# Minibinder mutants against a Streptomyces composite domain protein

The target is an aminodeoxyfutalosine deaminase/imidazolonepropionase-like composite domain-containing protein from Streptomyces.

Target sequence: MPTLHATAADESAVLVDGGLVKALGPYEDLAAAHPDARVRRWPGILTPGLLNPYGPEILEHTYHPDPREADTYGTTPIGGERAREIFRAEPSRLGASARRGVQRLFAHGTVAIAGELRAKPVLEVAQRSGLVFGGRPDRLPGPVSLSPKPLVLLPALAVGGPARFAVFDVADREELVRRGASTCVATVIGGRLVYRGR

Starting binder, 90 residues: MAIVSLTQNGKKYLHLIPEEGISIAALVNIGPDEVEIEFSKDSDKLSEEDVVELVKELKKKYPDKKIRFKGANEKIKKKLEELGYKVEEN

Structure prediction before any mutation:
Amino acid sequence: MPTLHATAADESAVLVDGGLVKALGPYEDLAAAHPDARVRRWPGILTPGLLNPYGPEILEHTYHPDPREADTYGTTPIGGERAREIFRAEPSRLGASARRGVQRLFAHGTVAIAGELRAKPVLEVAQRSGLVFGGRPDRLPGPVSLSPKPLVLLPALAVGGPARFAVFDVADREELVRRGASTCVATVIGGRLVYRGR
Amino acid sequence: MAIVSLTQNGKKYLHLIPEEGISIAALVNIGPDEVEIEFSKDSDKLSEEDVVELVKELKKKYPDKKIRFKGANEKIKKKLEELGYKVEEN
Repeated sequence: MPTLHATAADESAVLVDGGLVKALGPYEDLAAAHPDARVRRWPGILTPGLLNPYGPEILEHTYHPDPREADTYGTTPIGGERAREIFRAEPSRLGASARRGVQRLFAHGTVAIAGELRAKPVLEVAQRSGLVFGGRPDRLPGPVSLSPKPLVLLPALAVGGPARFAVFDVADREELVRRGASTCVATVIGGRLVYRGR
Repeated sequence: MAIVSLTQNGKKYLHLIPEEGISIAALVNIGPDEVEIEFSKDSDKLSEEDVVELVKELKKKYPDKKIRFKGANEKIKKKLEELGYKVEEN
């Protein structure tokens, strides 16, 4: 079933079917040409989604707490030496932490990461998530963030390309830069809605 | 400036990450003896120092290939020509 994604602040719409972009263009034109498509409307603007250049720092070097252990670890990500101690004491936490890290990336409109993942459980989680992987230099200037500065947008969507994008509740890209990636309200990978905000 | 590479839909892109704003993507076309770097329209955000750093990183990544540039704005074109590179229009 094709789905037509449209946003309130942008005239462009994306027709998705079978995990691919089938059409791009003004909403009115695509809706008229595809009357049987399911329509999803979002606030803000639709973008190709973000690449977060801090893949290893977020997924391997940060512990993303289990909500069931909040009394012990709290609810916010834990970095630095404390994260290393947690993983050293219990290496089996790596995969589950990475899964929660991927969900945080999706909640920030991230559809790609850069950097080499060296822990096998983390790599397997990231590969199954549908994130795209990029290369980078060994060190990047900081700080590490789920909403890094600058934001790294993926190349523009193309007909026949993968249905991979993110929607941010902002008026334009200038506001996106100013307010950051936490404004994400939807993330789509492989035509699937992997994150939906309120 | 940092450079992040990504392959998407069979095409290779270099994301040129300036100190602020949004990254600038460049399309990379790799041939047997050459590599061609095509700048996006957003390249206005690159400084001359960014261009120098880009050239250094490209030489490291493609040491055995001639590097060609395409689509640079006037500022970037002048800097690349100072560095000894020919720049073609889109």

All structures here are predicted, and every binding outcome is computed from their interfaces, not measured.

## A2L/S5M/Y13M/E20L

This mutant is predicted to bind more weakly than the starting design, which serves as the baseline. In the baseline, binder Ser5 hydrogen-bonds to the backbone of target Gly135, and Tyr13 rests on target Pro155. Ala2 and Glu20 only graze target Leu140 and Pro150. The mutant cannot be placed reliably on the target. Losing the serine hydroxyl or the tyrosine ring could be responsible, but the swaps are not separated here.

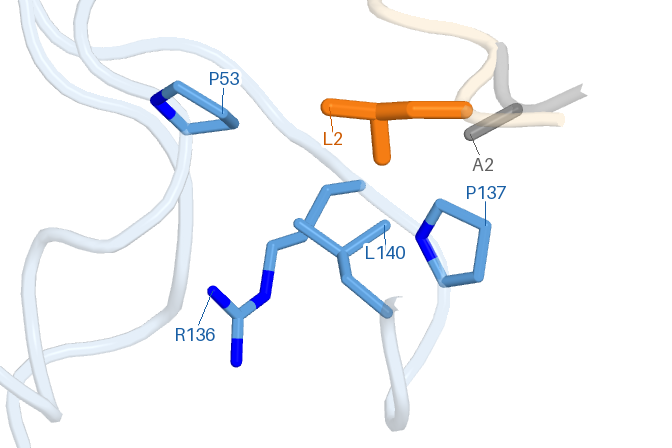
A2L, laid onto the baseline pose near target Pro53, Arg136, Pro137 and Leu140, with the old side chain gray, the new one orange and target residues blue. Throughout, dashed lines are the polar contacts of just the one model drawn; the text goes by what most predictions agree on, which may be fewer bonds.

## G21Q

Predicted affinity decreases with G21Q. Gly21, in a binder loop, forms a backbone hydrogen bond with target Leu151, whereas the glutamine mutant has no dependable binding mode. Glycine can adopt backbone angles that are costly for other residues, so the loop may need that freedom to meet the target.

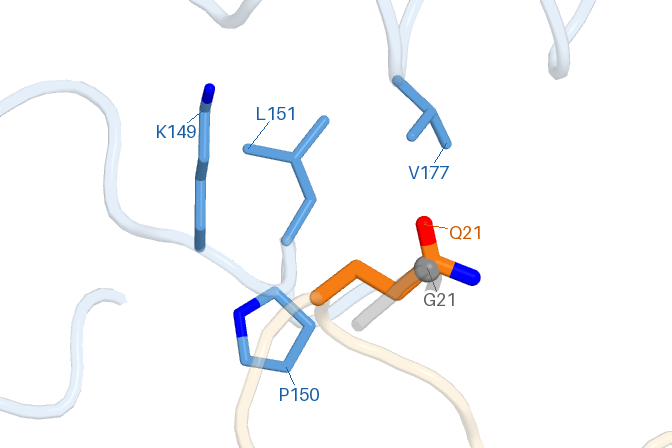
G21Q, laid onto the baseline pose beside target Lys149, Pro150, Leu151 and Val177.

## S5G

S5G is predicted to destabilize the complex. Ser5 lies in the binder's first strand and bonds to target Gly135 through both its backbone and its side chain. With glycine, the docking becomes uncertain. The swap removes the hydroxyl and also makes the strand more flexible, and either change could matter.

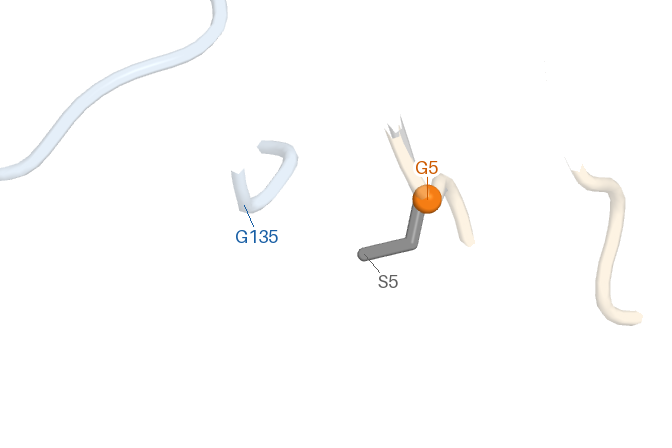
S5G next to target Gly135.

## S5A

Alanine at the same position also gives a predicted loss, again without a trustworthy pose. Alanine restrains the backbone much as serine does, but its side chain cannot hydrogen-bond to target Gly135. Taken with S5G, this points to the missing hydroxyl more than to flexibility.

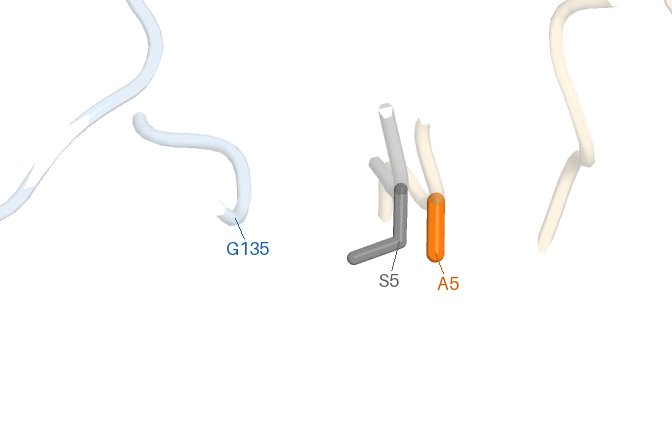
S5A next to target Gly135.

## Q8W/Y13A/G21A/I22V

The combination is predicted to impair binding. It removes the binder's Tyr13 ring from target Pro155, adds a methyl at Gly21, and shortens Ile22, which lies against target Leu153, Arg173 and Val177. Bulky tryptophan replaces Gln8, which only brushes target Leu154 and Pro155. No clear arrangement emerges for the complex, and no single swap can be blamed.

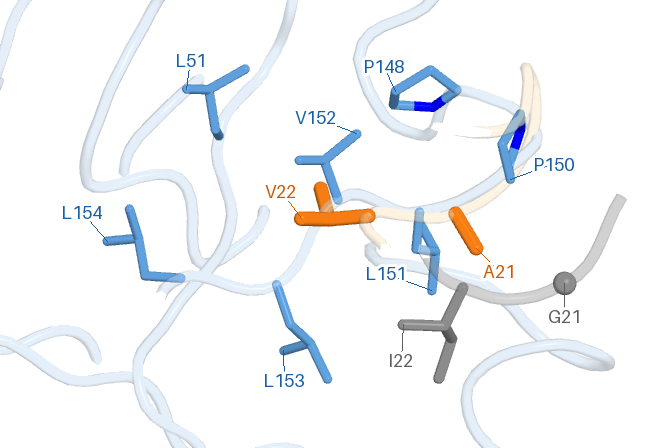
I22V and G21A, laid onto the baseline pose among target Leu51, Pro148 and Pro150 through Leu154.

## T7V/Q8M/N9L/G21A

This mutant is predicted to bind more weakly. Binder Thr7 and Gln8 make only glancing contacts, while Asn9 sits against target Pro162. Making them hydrophobic, together with G21A, leaves the binder's position unresolved. The result fits a need for glycine at position 21, although the other swaps may contribute.

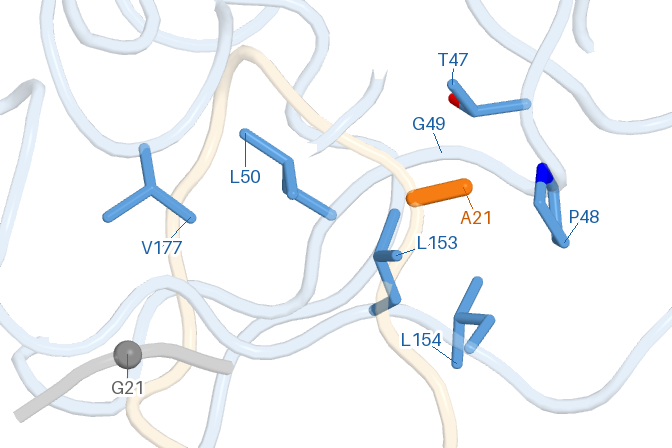
G21A, laid onto the baseline pose, with target Thr47 through Leu50, Leu153, Leu154 and Val177.

## Y13T

Predicted affinity decreases with Y13T alone. Tyr13, on the binder's second strand, covers target Pro155, and aromatic rings pair well with the ring of proline. The threonine mutant yields no reliable complex. Its short side chain probably cannot supply the same surface, an explanation that would also fit the earlier methionine and alanine swaps, since both lack the ring.

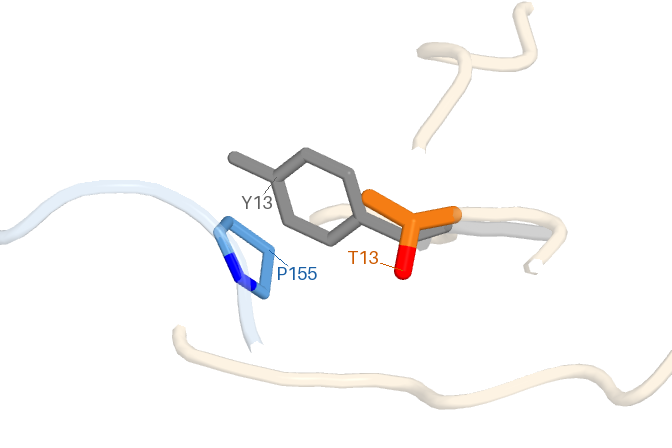
Y13T beside target Pro155.

## Q8G/E19S/G21A/S23L

These swaps are predicted to destabilize the complex. Binder Gln8 and Glu19 are peripheral in the baseline, but Gly21 and Ser23 both form backbone hydrogen bonds with target Leu151, and Ser23 also touches Val152. The mutant's placement is uncertain. Enlarging both small residues may disturb this close approach of the backbones, though neither swap is isolated.

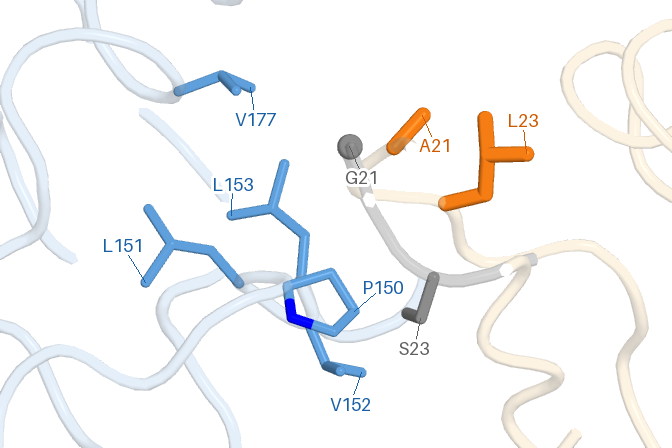
S23L and G21A near target Pro150 through Leu153 and Val177.

## V4S/S5D/E20Q/I22G

The result is a predicted loss. V4S puts a polar group where the binder meets target Leu51, and I22G deletes the side chain lying against target Leu153, Arg173 and Val177. S5D brings a charge to the Gly135 contact, while E20Q alters a marginal one. With no credible pose for the mutant, reduced hydrophobic packing and the loss of Ser5 both remain plausible causes.

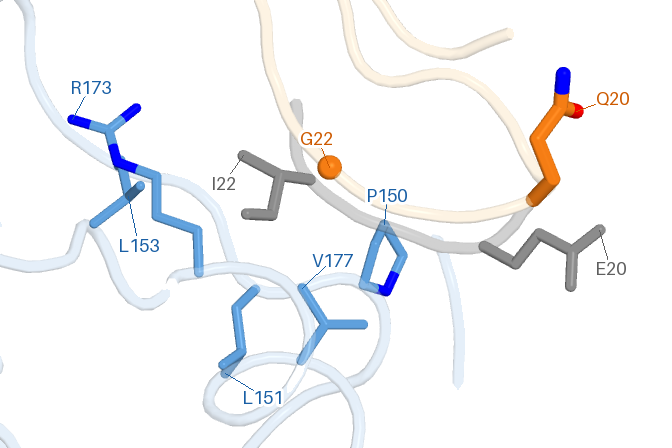
I22G and E20Q with target Pro150, Leu151, Leu153, Arg173 and Val177.

## T7S

Predicted binding is essentially unchanged by T7S. Binder Thr7 skims target Val132, and serine skims Val132 and Phe133. The threonine methyl seems to contribute little, and the starting design remains the baseline.

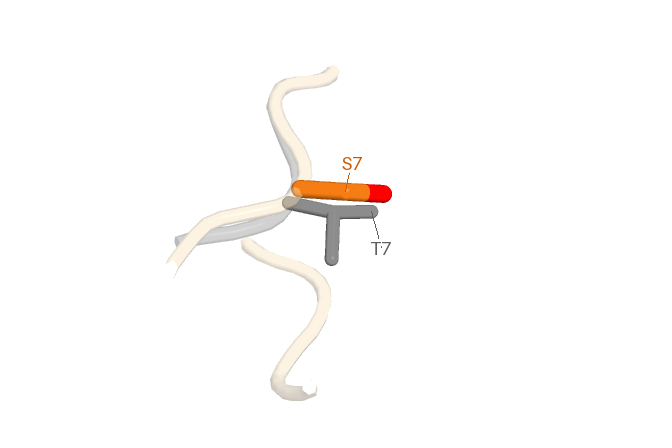
T7S, with no target residue close enough to be drawn.

## A26V

A26V is predicted to improve binding and becomes the new baseline. Position 26 lies in the binder's third strand, where neither alanine nor valine keeps a consistent contact with the target, so direct contacts do not explain the gain. Valine favors strands and might steady the binder's own sheet.

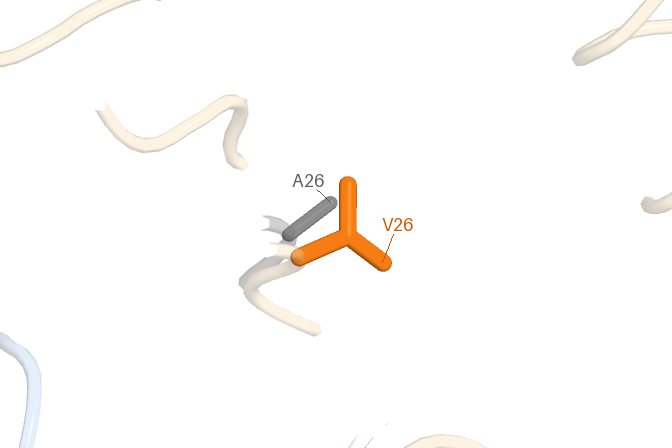
A26V, with no target residue close enough to be drawn.

## I3E/S5D/L6S/S23D

Predicted affinity decreases sharply relative to the A26V baseline. There, binder Leu6 nestles against target Leu51, Val132 and Leu154, and Ile3 brushes Arg136 and Pro137. Ser5 pairs with the backbone of target Gly135, while Ser23 bonds to the backbones of Leu151 and Leu153. The mutant has no well-defined binding mode. Stripping out a leucine and bringing acidic groups to a largely nonpolar surface is probably costly, but the share of each swap is unknown.

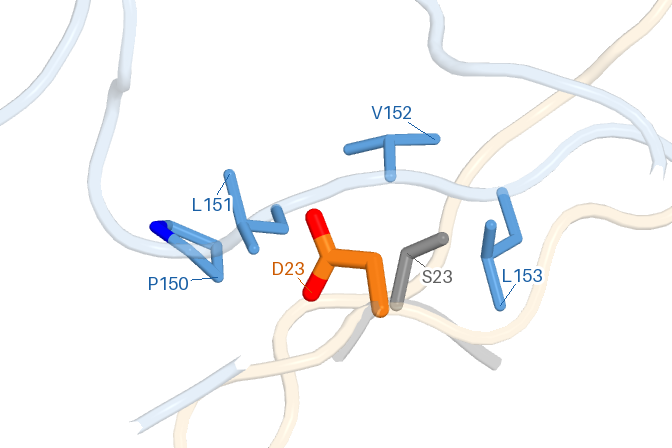
S23D beside target Pro150 through Leu153.

## H15L

H15L is predicted to bind much more tightly and joins A26V in the baseline. Histidine and leucine at this second-strand position both pack against target Val152 and Pro155. Elsewhere, binder Ile22 gains contact with target Leu151, while Leu6 loses its packing on Leu51 and Pro18 loses its packing on Pro150.

Since position 15 keeps the same partners, the contacts alone do not account for so large a gain. The likely reason is chemical: leucine matches these nonpolar neighbors and avoids the cost of burying histidine's polar nitrogens.

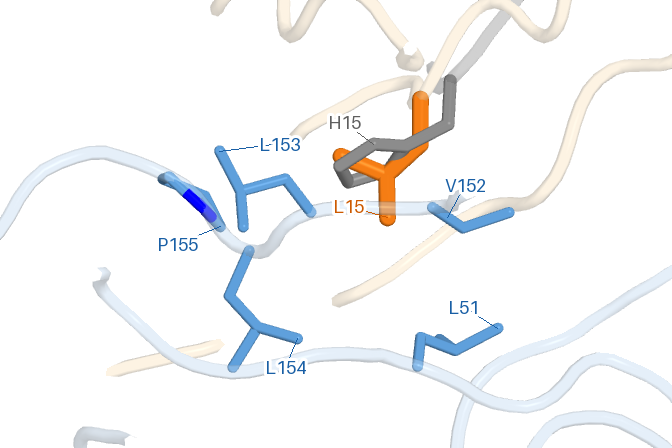
H15L among target Leu51 and Val152 through Pro155.

## V4I/L6F/I17P/P18S

This mutant brings a predicted gain, and all its swaps enter the baseline. Binder Ile4 keeps valine's contact with target Leu51 and extends to Ala114 and Arg136. Phe6 retains leucine's partners, target Val132, Leu154 and Pro155, and adds Leu51 and Phe133. Pro17 gives up isoleucine's packing on target Pro150 and Val152, only grazing Pro150, as position 18 does before and after its swap.

Binder Met1, Ala2 and Gln8 now settle against target Pro150, Pro137 and Pro155, respectively, while Asn9 leaves Pro162. Fuller packing along the first strand is a reasonable explanation, but no swap is tested alone.

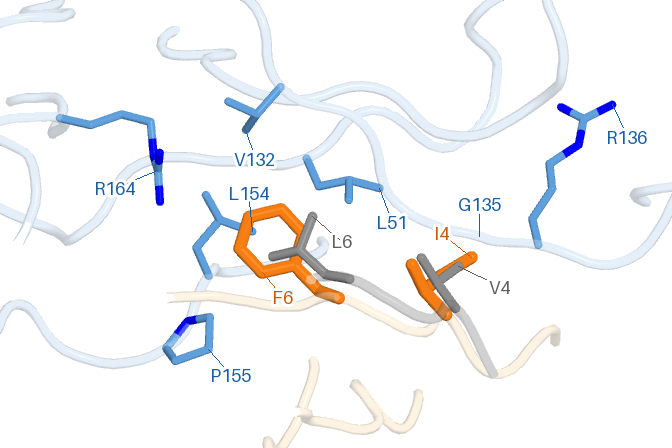
L6F and V4I with target Leu51, Val132, Gly135, Arg136, Leu154, Pro155 and Arg164.

## I22L

I22L leaves predicted affinity about the same, and the baseline keeps isoleucine. Leucine preserves the contacts with target Leu151, Leu153 and Val177 and adds Arg173, while binder Gln8 loses its packing on target Pro155. The site appears to accept either branching pattern in a hydrophobic side chain of this size.

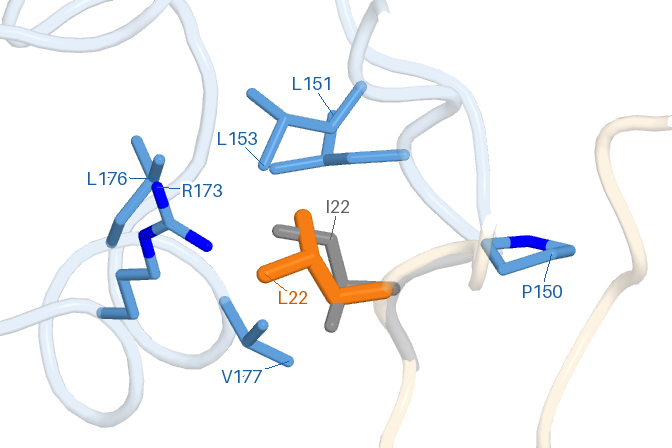
I22L among target Pro150, Leu151, Leu153, Arg173, Leu176 and Val177.

## The final design

The best design overall carries V4I/L6F/H15L/I17P/P18S/A26V. It is predicted to bind much more tightly than the starting design, and its interface is modelled with confidence.

Final binder: MAIISFTQNGKKYLLLPSEEGISIAVLVNIGPDEVEIEFSKDSDKLSEEDVVELVKELKKKYPDKKIRFKGANEKIKKKLEELGYKVEEN

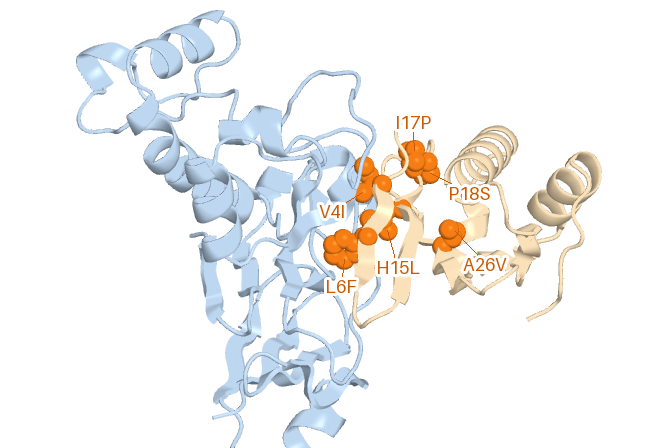
The final complex, with the target pale blue, the binder pale orange and side chains that differ from the start shown as orange spheres.

## What this target wants from a binder

The predictions favor a binder that hydrogen-bonds to the target's backbone at two sites. Binder Ser5 pairs with the strand residue Gly135 and appears to need its hydroxyl. Binder Gly21 and Ser23 hold the target loop at Leu151, with Ser23 also bonding to Leu153. In the final model, binder Gln8 adds hydrogen bonds to target Arg164 and the backbones of Pro155 and Ala156.

Around these bonds, the predictions favor hydrophobic packing. Binder position 15 prefers leucine to histidine against target Val152 and Pro155, position 13 prefers its aromatic ring on Pro155, and position 22 accepts isoleucine or leucine near Leu153 and Val177. Ile4 and Phe6 cover the patch around target Leu51, though their benefit is seen only as part of a group. Val26 seems to help indirectly.

The swaps to avoid, by these predictions, are those that remove the Ser5 hydroxyl, enlarge Gly21 or shrink Tyr13. Polar replacements at binder positions 4 and 6, acidic ones at 5 and 23, and trimming position 22 also look unfavorable, although that evidence comes only from combined swaps.